Questions for an antibody against a DUF1858 domain-containing protein

The target is a DUF1858 domain-containing protein from Calditrichota, and its sequence is: MKKQYNSTKKGYTMKITANMLIEDIVEQFPETIRPMQEMGVQCMVCGEPVWGTLEEKVKEKGMDNLEEIVQRLNDVVKNKEHVTEKGI
The starting design is an antibody Fv, numbered sequentially along each chain as shown: VH: EVQLLESGGDLIQPGGSLRLSCAASGVTISDYGMSWVRQAPGKGLEWVSIIGKKGGTYYADSVKGRFTISRDNSKNTLYLQMHSLRAEDTAVYYCARGVRFSRMDVWGKGTTVTVSS VL: DIVMTQSPSFLSASVGDRVTITCRASQGINKYVAWYQQKPGKAPKLLIQAASTLHSGVPSRFSGSGSGTEFTLTISSLQPEDFATYYCQQYYSKHATFGQGTKVEIK
Structures and outcomes alike are computed, not measured: each effect comes from comparing how a structure prediction model rates the interfaces, and whether any design really binds is unknown.

What happens when the light chain takes two replacements, H55→N and K94→Y? Light-chain H55 only grazes target I88, while light-chain K94 lies against target W51.

Result: the pair is predicted to be damaging, and the starting design remains the best design so far. Neither new residue is placed with confidence, so the contacts cannot say which replacement matters more.

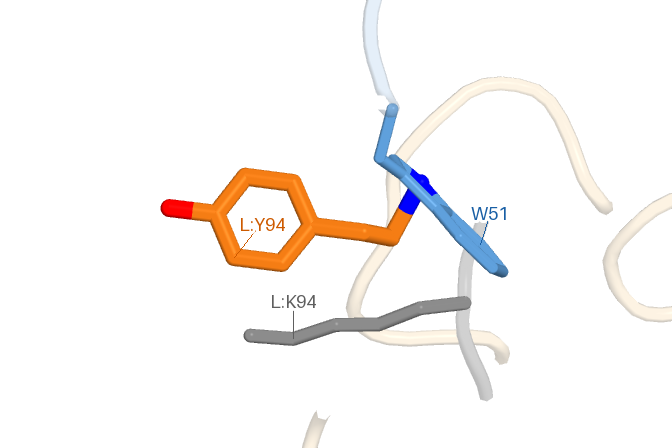
Light-chain K94→Y near target W51, with the old side chain in gray, the new one in orange and the target's residues in blue. The close-ups each come from a single predicted structure, whose polar contacts are dashed; the text goes by what most predictions agree on, which may be fewer bonds.

Does an aromatic residue help in the third heavy-chain loop? This design joins heavy-chain R100→Y + light-chain S93→V. Heavy-chain R100 has no steady contact with the target, and light-chain S93 makes only slight contact with target W51.

Result: it ranks worse, and the starting design is kept. The model again gives no pose it trusts, and the earlier contacts, being so few, do not explain the drop.

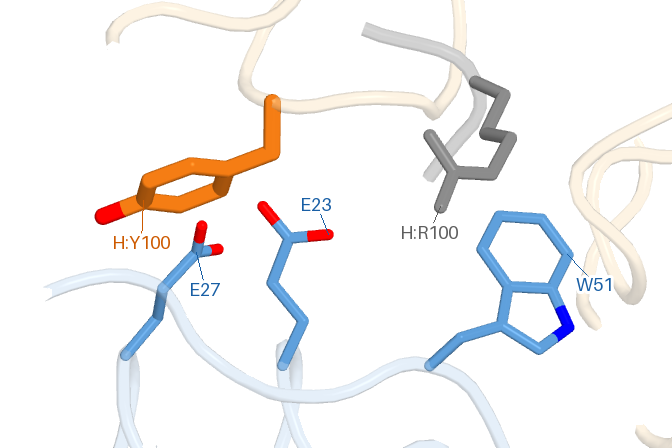
Heavy-chain R100→Y, laid onto the earlier design's pose, near target E23, E27 and W51.

What if the second heavy-chain loop gains bulk and charge through G52→R + K53→R? Both old residues only brush target E48.

Result: this design is predicted to be advantageous and becomes the best design so far. Heavy-chain R52 now forms a salt bridge with target E23, hydrogen-bonds to the backbone of P49 and lies against E48 and W51. Heavy-chain R53 hydrogen-bonds to E48 through its own backbone. Heavy-chain Y58 gains a hydrogen bond to W51, while heavy-chain F101 loses its contact there. A long, positive side chain at 52 probably suits this acidic surface, though the two replacements are not separated.

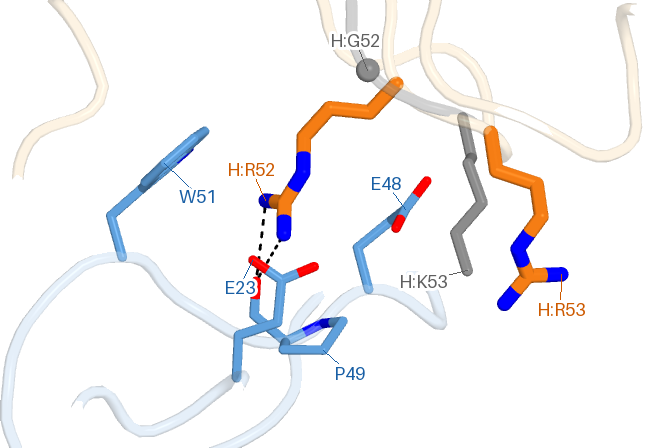
Heavy-chain G52→R and K53→R near target E23, E48, P49 and W51.

Is the lysine next door needed? Heavy-chain K54→A trims a side chain that rests on target E48, at a position whose backbone also hydrogen-bonds to E48.

Result: the design ranks worse and is not carried forward. Heavy-chain A54 keeps both kinds of contact, and heavy-chain R52 even adds a salt bridge with E48, but heavy-chain R53 loses its backbone hydrogen bond to that residue. That loss may contribute, though the contacts do not settle the matter.

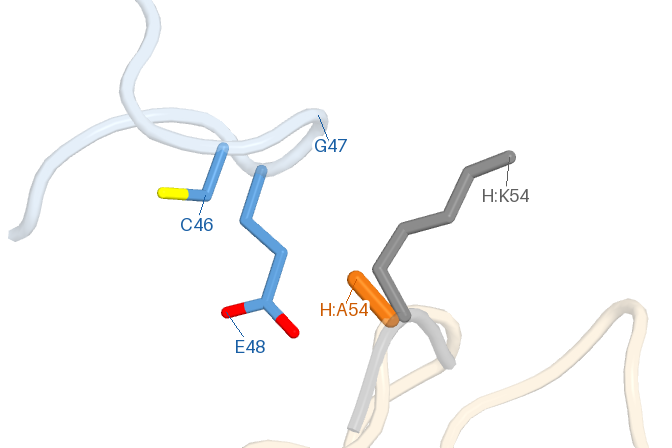
Heavy-chain K54→A near target C46, G47 and E48.

How much does a hydroxyl group matter beside a tryptophan? Heavy-chain Y58→I replaces a tyrosine that both hydrogen-bonds to target W51 and packs against it.

Result: the replacement is predicted to be tolerated, ranking about the same, so the best design so far is unchanged. Heavy-chain I58 still packs against W51 but cannot make the side-chain hydrogen bond, and heavy-chain R52 loses its own packing there. The greasy contact that remains may offset much of the loss.

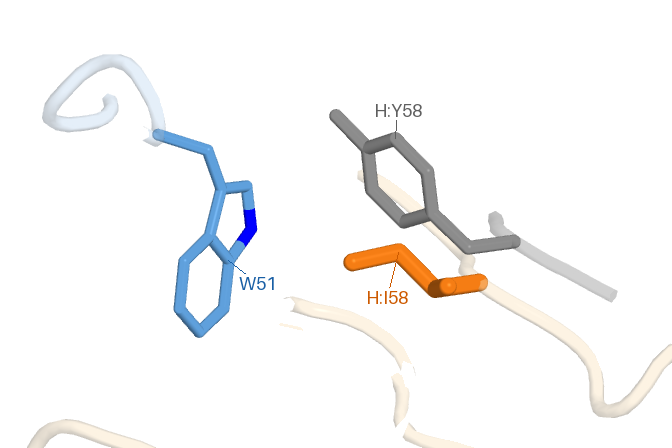
Heavy-chain Y58→I near target W51.

Can a polar residue stand in for an aromatic one at the tip of the third heavy-chain loop? Heavy-chain F101→Q removes a ring that touches target L21, E23 and D24.

Result: tolerated again, with no real change in rank, and the phenylalanine stays. Heavy-chain Q101 touches only E23, but its backbone gains a hydrogen bond to that residue. One polar contact gained for some packing lost may explain the near balance.

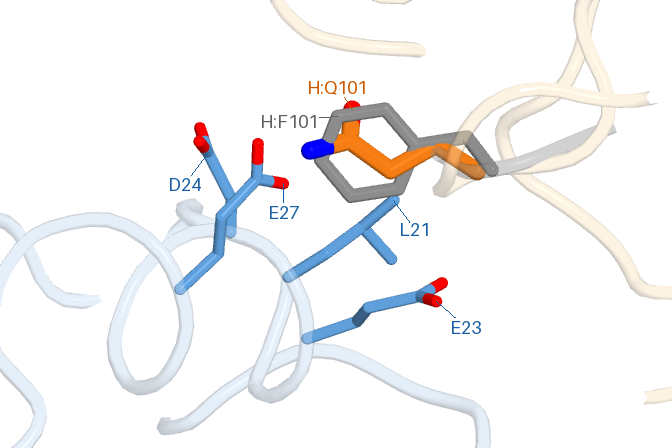
Heavy-chain F101→Q near target L21, E23, D24 and E27.

What does the arginine at heavy-chain 52 contribute by itself? R52→A removes the side chain that pairs with target E23, hydrogen-bonds to the backbone of P49 and packs on E48 and W51.

Result: the replacement is predicted to be strongly damaging, ranking far worse, and R52 stays. The model no longer places the interface with confidence. Alanine is small and uncharged, so it cannot replace the salt bridge, which is the likely reason.

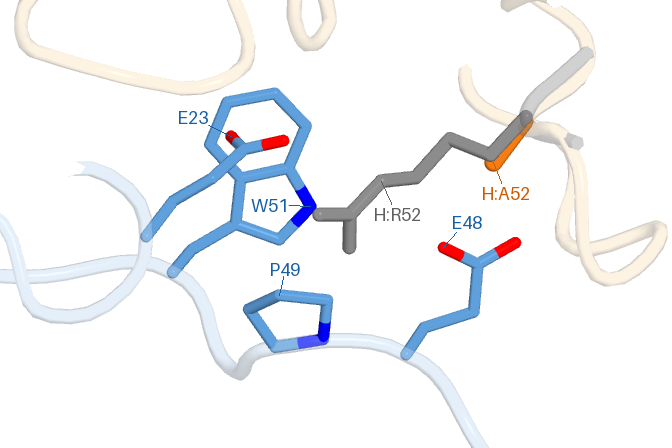
Heavy-chain R52→A, laid onto the earlier design's pose, near target E23, E48, P49 and W51.

Would a compact, stiff residue suit position 101? Heavy-chain F101→P is tried where the phenylalanine touches target L21, E23 and D24.

Result: this one ranks better and becomes the best design so far. Heavy-chain P101 touches only E23, and heavy-chain K54 gains packing on G47, yet heavy-chain R100 loses both its packing and its salt bridge with E27. The contact changes do not account for the gain; proline's rigidity may help hold the loop, but that is only a guess.

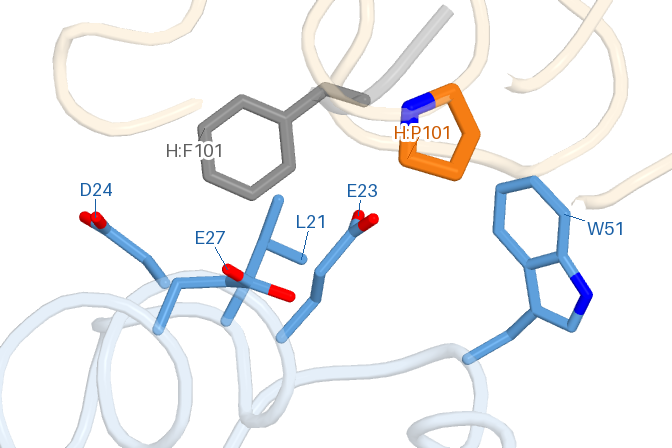
Heavy-chain F101→P near target L21, E23, D24, E27 and W51.

What do two light-chain residues do when N30→A + Y91→I are made together? Light-chain N30 packs on target N19 and hydrogen-bonds to both its side chain and its backbone. Light-chain Y91 has only a slight contact with target L21.

Result: the pair is predicted to be damaging, and the earlier design is kept. Light-chain A30 still packs on N19 but makes no hydrogen bonds, and light-chain I91 touches L21 as lightly as before. Elsewhere, heavy-chain R100 gains packing on E27 and K54 loses its packing on G47. Losing the polar partner for N19 is a plausible cause, though the two replacements are not told apart.

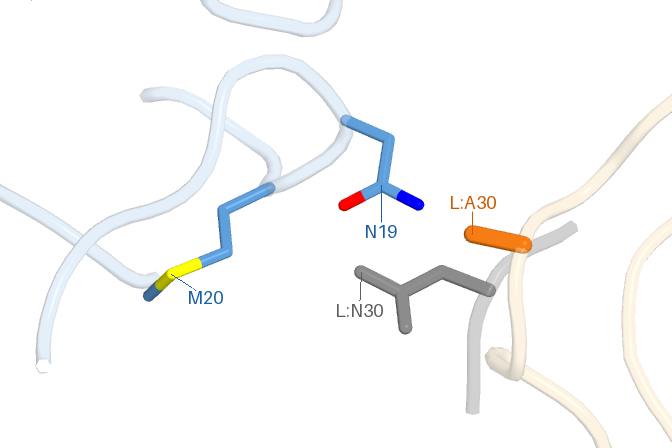
Light-chain N30→A near target N19 and M20.

Can greasy residues take over in both heavy-chain loops? This design combines R52→I + P101→F. Heavy-chain R52 holds its salt bridge with target E23 and its contacts with E48, P49 and W51, while heavy-chain P101 touches E23.

Result: it ranks far worse and is dropped. The whole pose shifts: heavy-chain I52 only skims W51, and F101 moves onto V50 and W51. New salt bridges, from heavy-chain R53 to E48 and from light-chain K31 to D24, do not rescue it. Isoleucine cannot carry arginine's charge, which probably contributes.

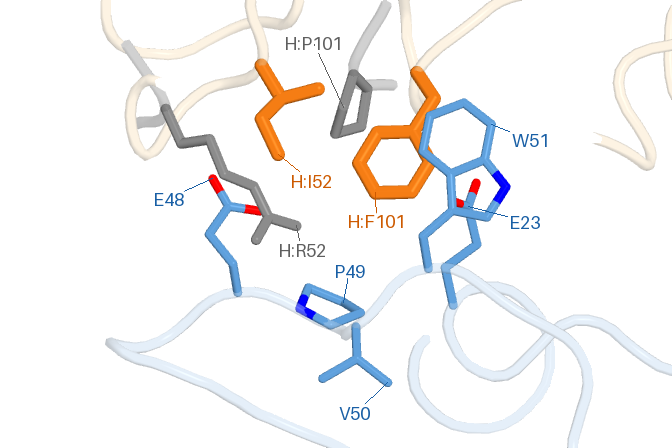
Heavy-chain R52→I and P101→F near target E23, E48, P49, V50 and W51.

What does alanine at heavy-chain 54 do in this newer setting, alongside a light-chain change? The replacements are heavy-chain K54→A + light-chain Y92→F. Heavy-chain K54 packs on target G47 and E48 and hydrogen-bonds to E48 through its backbone; light-chain Y92 packs on T53 and hydrogen-bonds to E56.

Result: the pair is predicted to be advantageous and becomes the best design so far. Heavy-chain A54 keeps its backbone bond and its packing on E48. Light-chain F92 gives up the bond to E56 but reaches L21 as well as T53. Heavy-chain R100 also gains packing on E27, and P101 on L21. The extra greasy contact at L21 may help, but neither replacement can be credited alone.

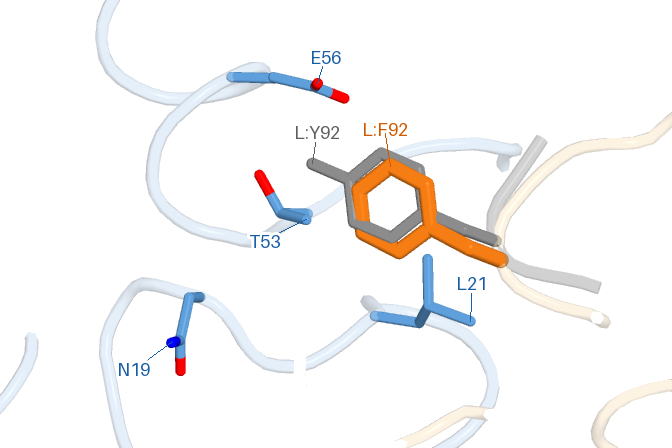
Light-chain Y92→F near target N19, L21, T53 and E56.

What if the charge at heavy-chain 100 is reversed? The design carries R100→E + P101→L. Heavy-chain R100 forms salt bridges with target E23 and E48 and packs on E23, E27 and P49; heavy-chain P101 packs on L21 and D24.

Result: it ranks far worse, and the previous design stays. No trustworthy interface is predicted. A negative glutamate facing target glutamates would be expected to repel them, though the leucine may share the blame.

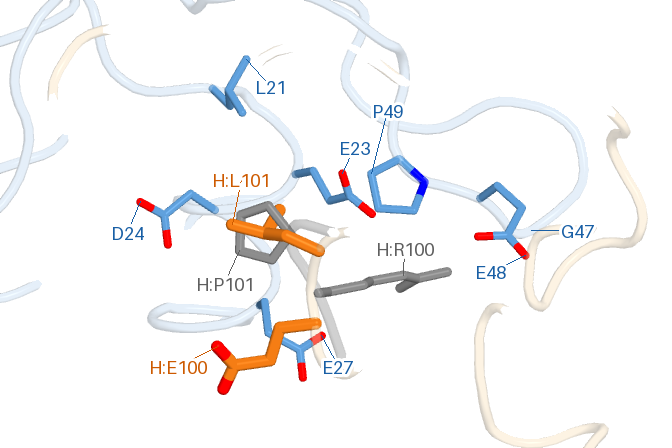
Heavy-chain R100→E and P101→L, laid onto the earlier design's pose, near target L21, E23, D24, E27, G47, E48 and P49.

Can a residue that does not touch the target matter? Heavy-chain V99→L enlarges a side chain with no steady target contact.

Result: the replacement is predicted to be advantageous, and this is now the best design so far. Heavy-chain L99 makes no steady contact either, so the contacts do not explain the gain. An indirect effect within the antibody is possible.

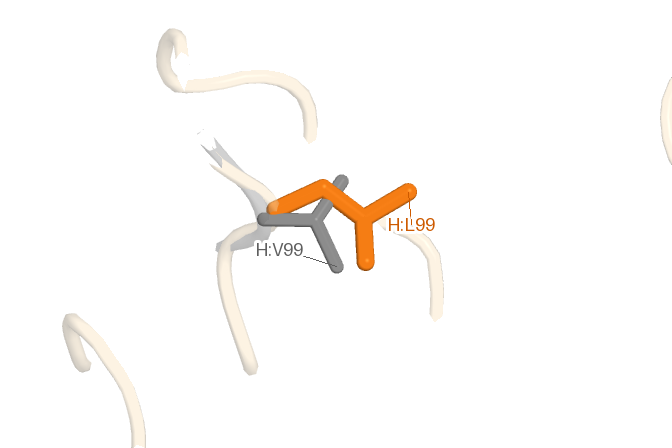
Heavy-chain V99→L, with no target residue close enough to be drawn.

Is any positive charge enough at heavy-chain 52? Here R52→K + A54→Y are made together. Heavy-chain R52 now pairs with both target E23 and E48, hydrogen-bonds to the backbone of P49 and packs on E48 and W51; heavy-chain A54 packs on E48 and bonds to it through its backbone.

Result: the design ranks far worse and is set aside. Heavy-chain K52 keeps the salt bridge with E23 and the packing on W51 but loses the rest, and Y54 only grazes G47 and E48. Heavy-chain R53 and Y58 also lose their hydrogen bonds. Lysine may be a poorer fit than arginine, or the bulky tyrosine may disturb the loop; the pair cannot say which.

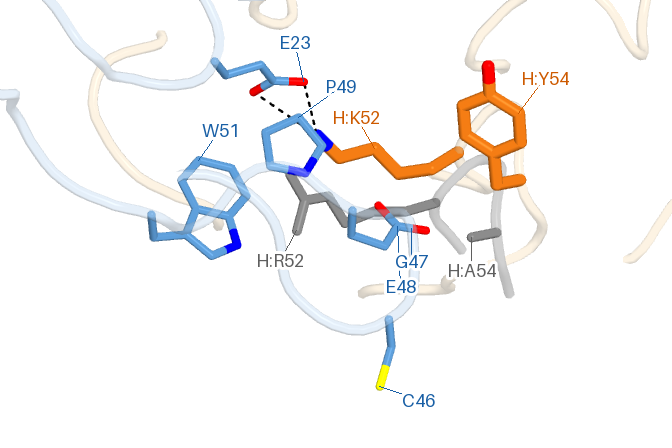
Heavy-chain R52→K and A54→Y near target E23, C46, G47, E48, P49 and W51.

Can neutral polarity replace charge at heavy-chain 100? The design makes R53→H + R100→Q. Heavy-chain R53 bonds to target E48 through its backbone, while R100 forms salt bridges with E23, E27 and E48 and packs on E23, E27 and P49.

Result: the pair is predicted to be damaging and is not kept. Heavy-chain Q100 retains packing on E23 and E27 and a hydrogen bond to E27, but no salt bridge. Heavy-chain H53 barely reaches E48, although the backbones of G55 and G56 now bond to it. The lost charge at 100 probably matters, with the histidine's share unknown.

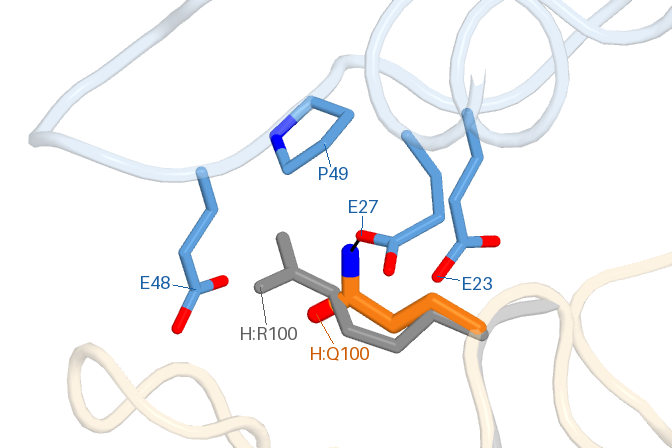
Heavy-chain R100→Q near target E23, E27, E48 and P49.

Does light-chain 92 need a ring, or just grease? This design pairs F92→L + S93→W. Light-chain F92 packs on target L21 and T53, and light-chain S93 only brushes W51.

Result: it ranks far worse, and the best design so far stands. Light-chain L92 keeps L21 but loses T53, and the large W93 finds no steady target contact. Leucine's smaller reach may cost something, but the tryptophan could equally be at fault.

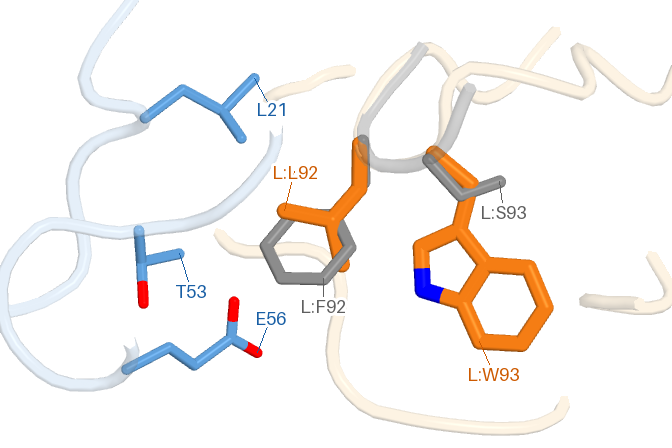
Light-chain F92→L and S93→W near target L21, T53 and E56.

Could an aromatic ring at heavy-chain 52 make up for lost charge by stacking on the target? R52→F tests it, replacing the arginine that pairs with target E23 and E48, packs on E48 and W51 and bonds to the backbone of P49.

Result: strongly damaging by prediction, ranking far worse, so R52 remains. Heavy-chain F52 does pack on E48 and W51, but the pose shifts, Y58 loses its hydrogen bond to W51, and R100 loses its contacts with E27. Packing without charge seems not to be enough here.

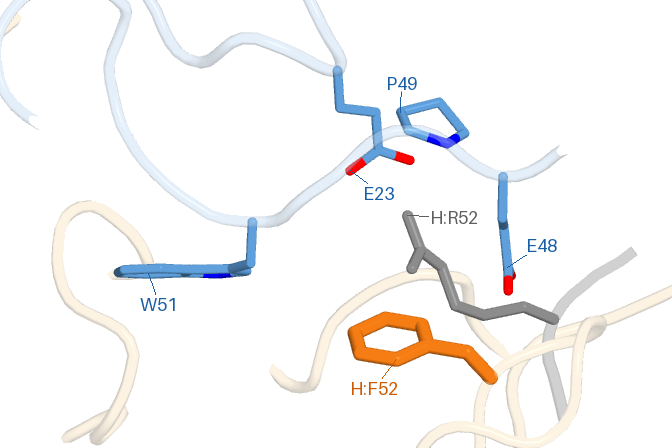
Heavy-chain R52→F near target E23, E48, P49 and W51.

The overall best is therefore the design carrying heavy-chain G52→R, K53→R, K54→A, V99→L and F101→P with light-chain Y92→F. It is predicted to rank far better than the start, with a confident modelled interface: VH: EVQLLESGGDLIQPGGSLRLSCAASGVTISDYGMSWVRQAPGKGLEWVSIIRRAGGTYYADSVKGRFTISRDNSKNTLYLQMHSLRAEDTAVYYCARGLRPSRMDVWGKGTTVTVSS VL: DIVMTQSPSFLSASVGDRVTITCRASQGINKYVAWYQQKPGKAPKLLIQAASTLHSGVPSRFSGSGSGTEFTLTISSLQPEDFATYYCQQYFSKHATFGQGTKVEIK

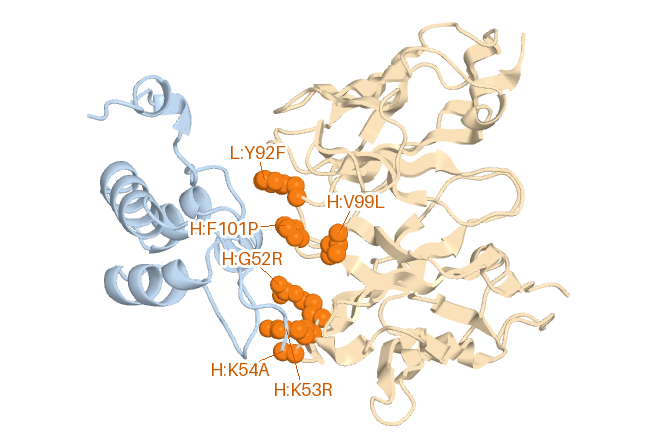
The whole final complex, with the target in pale blue, the binder in pale orange and the side chains that differ from the start as orange spheres.

What does this target want from a binder? Above all, the predictions favor arginine at heavy-chain 52, where it meets target E23, E48, P49 and W51. Alanine and phenylalanine each fail there alone, and isoleucine and lysine fail in company. They also favor a positive arginine at heavy-chain 100, facing E23, E27 and E48; tyrosine, glutamate and glutamine all rank worse there, though always alongside another replacement.

At heavy-chain 101, proline is preferred over phenylalanine, and glutamine merely matches the phenylalanine. Heavy-chain 58 needs packing on W51 more clearly than it needs a hydroxyl. Heavy-chain 54 is less certain: alanine ranks worse in one setting but belongs to a winning pair in another.

On the light chain, the predictions favor asparagine at 30 for target N19, phenylalanine at 92 for L21 and T53, and lysine at 94 against W51, all judged only from paired replacements. What to avoid is mainly negative charge facing the target's glutamates, and the loss of arginine's charge at heavy-chain 52, even when greasy packing remains.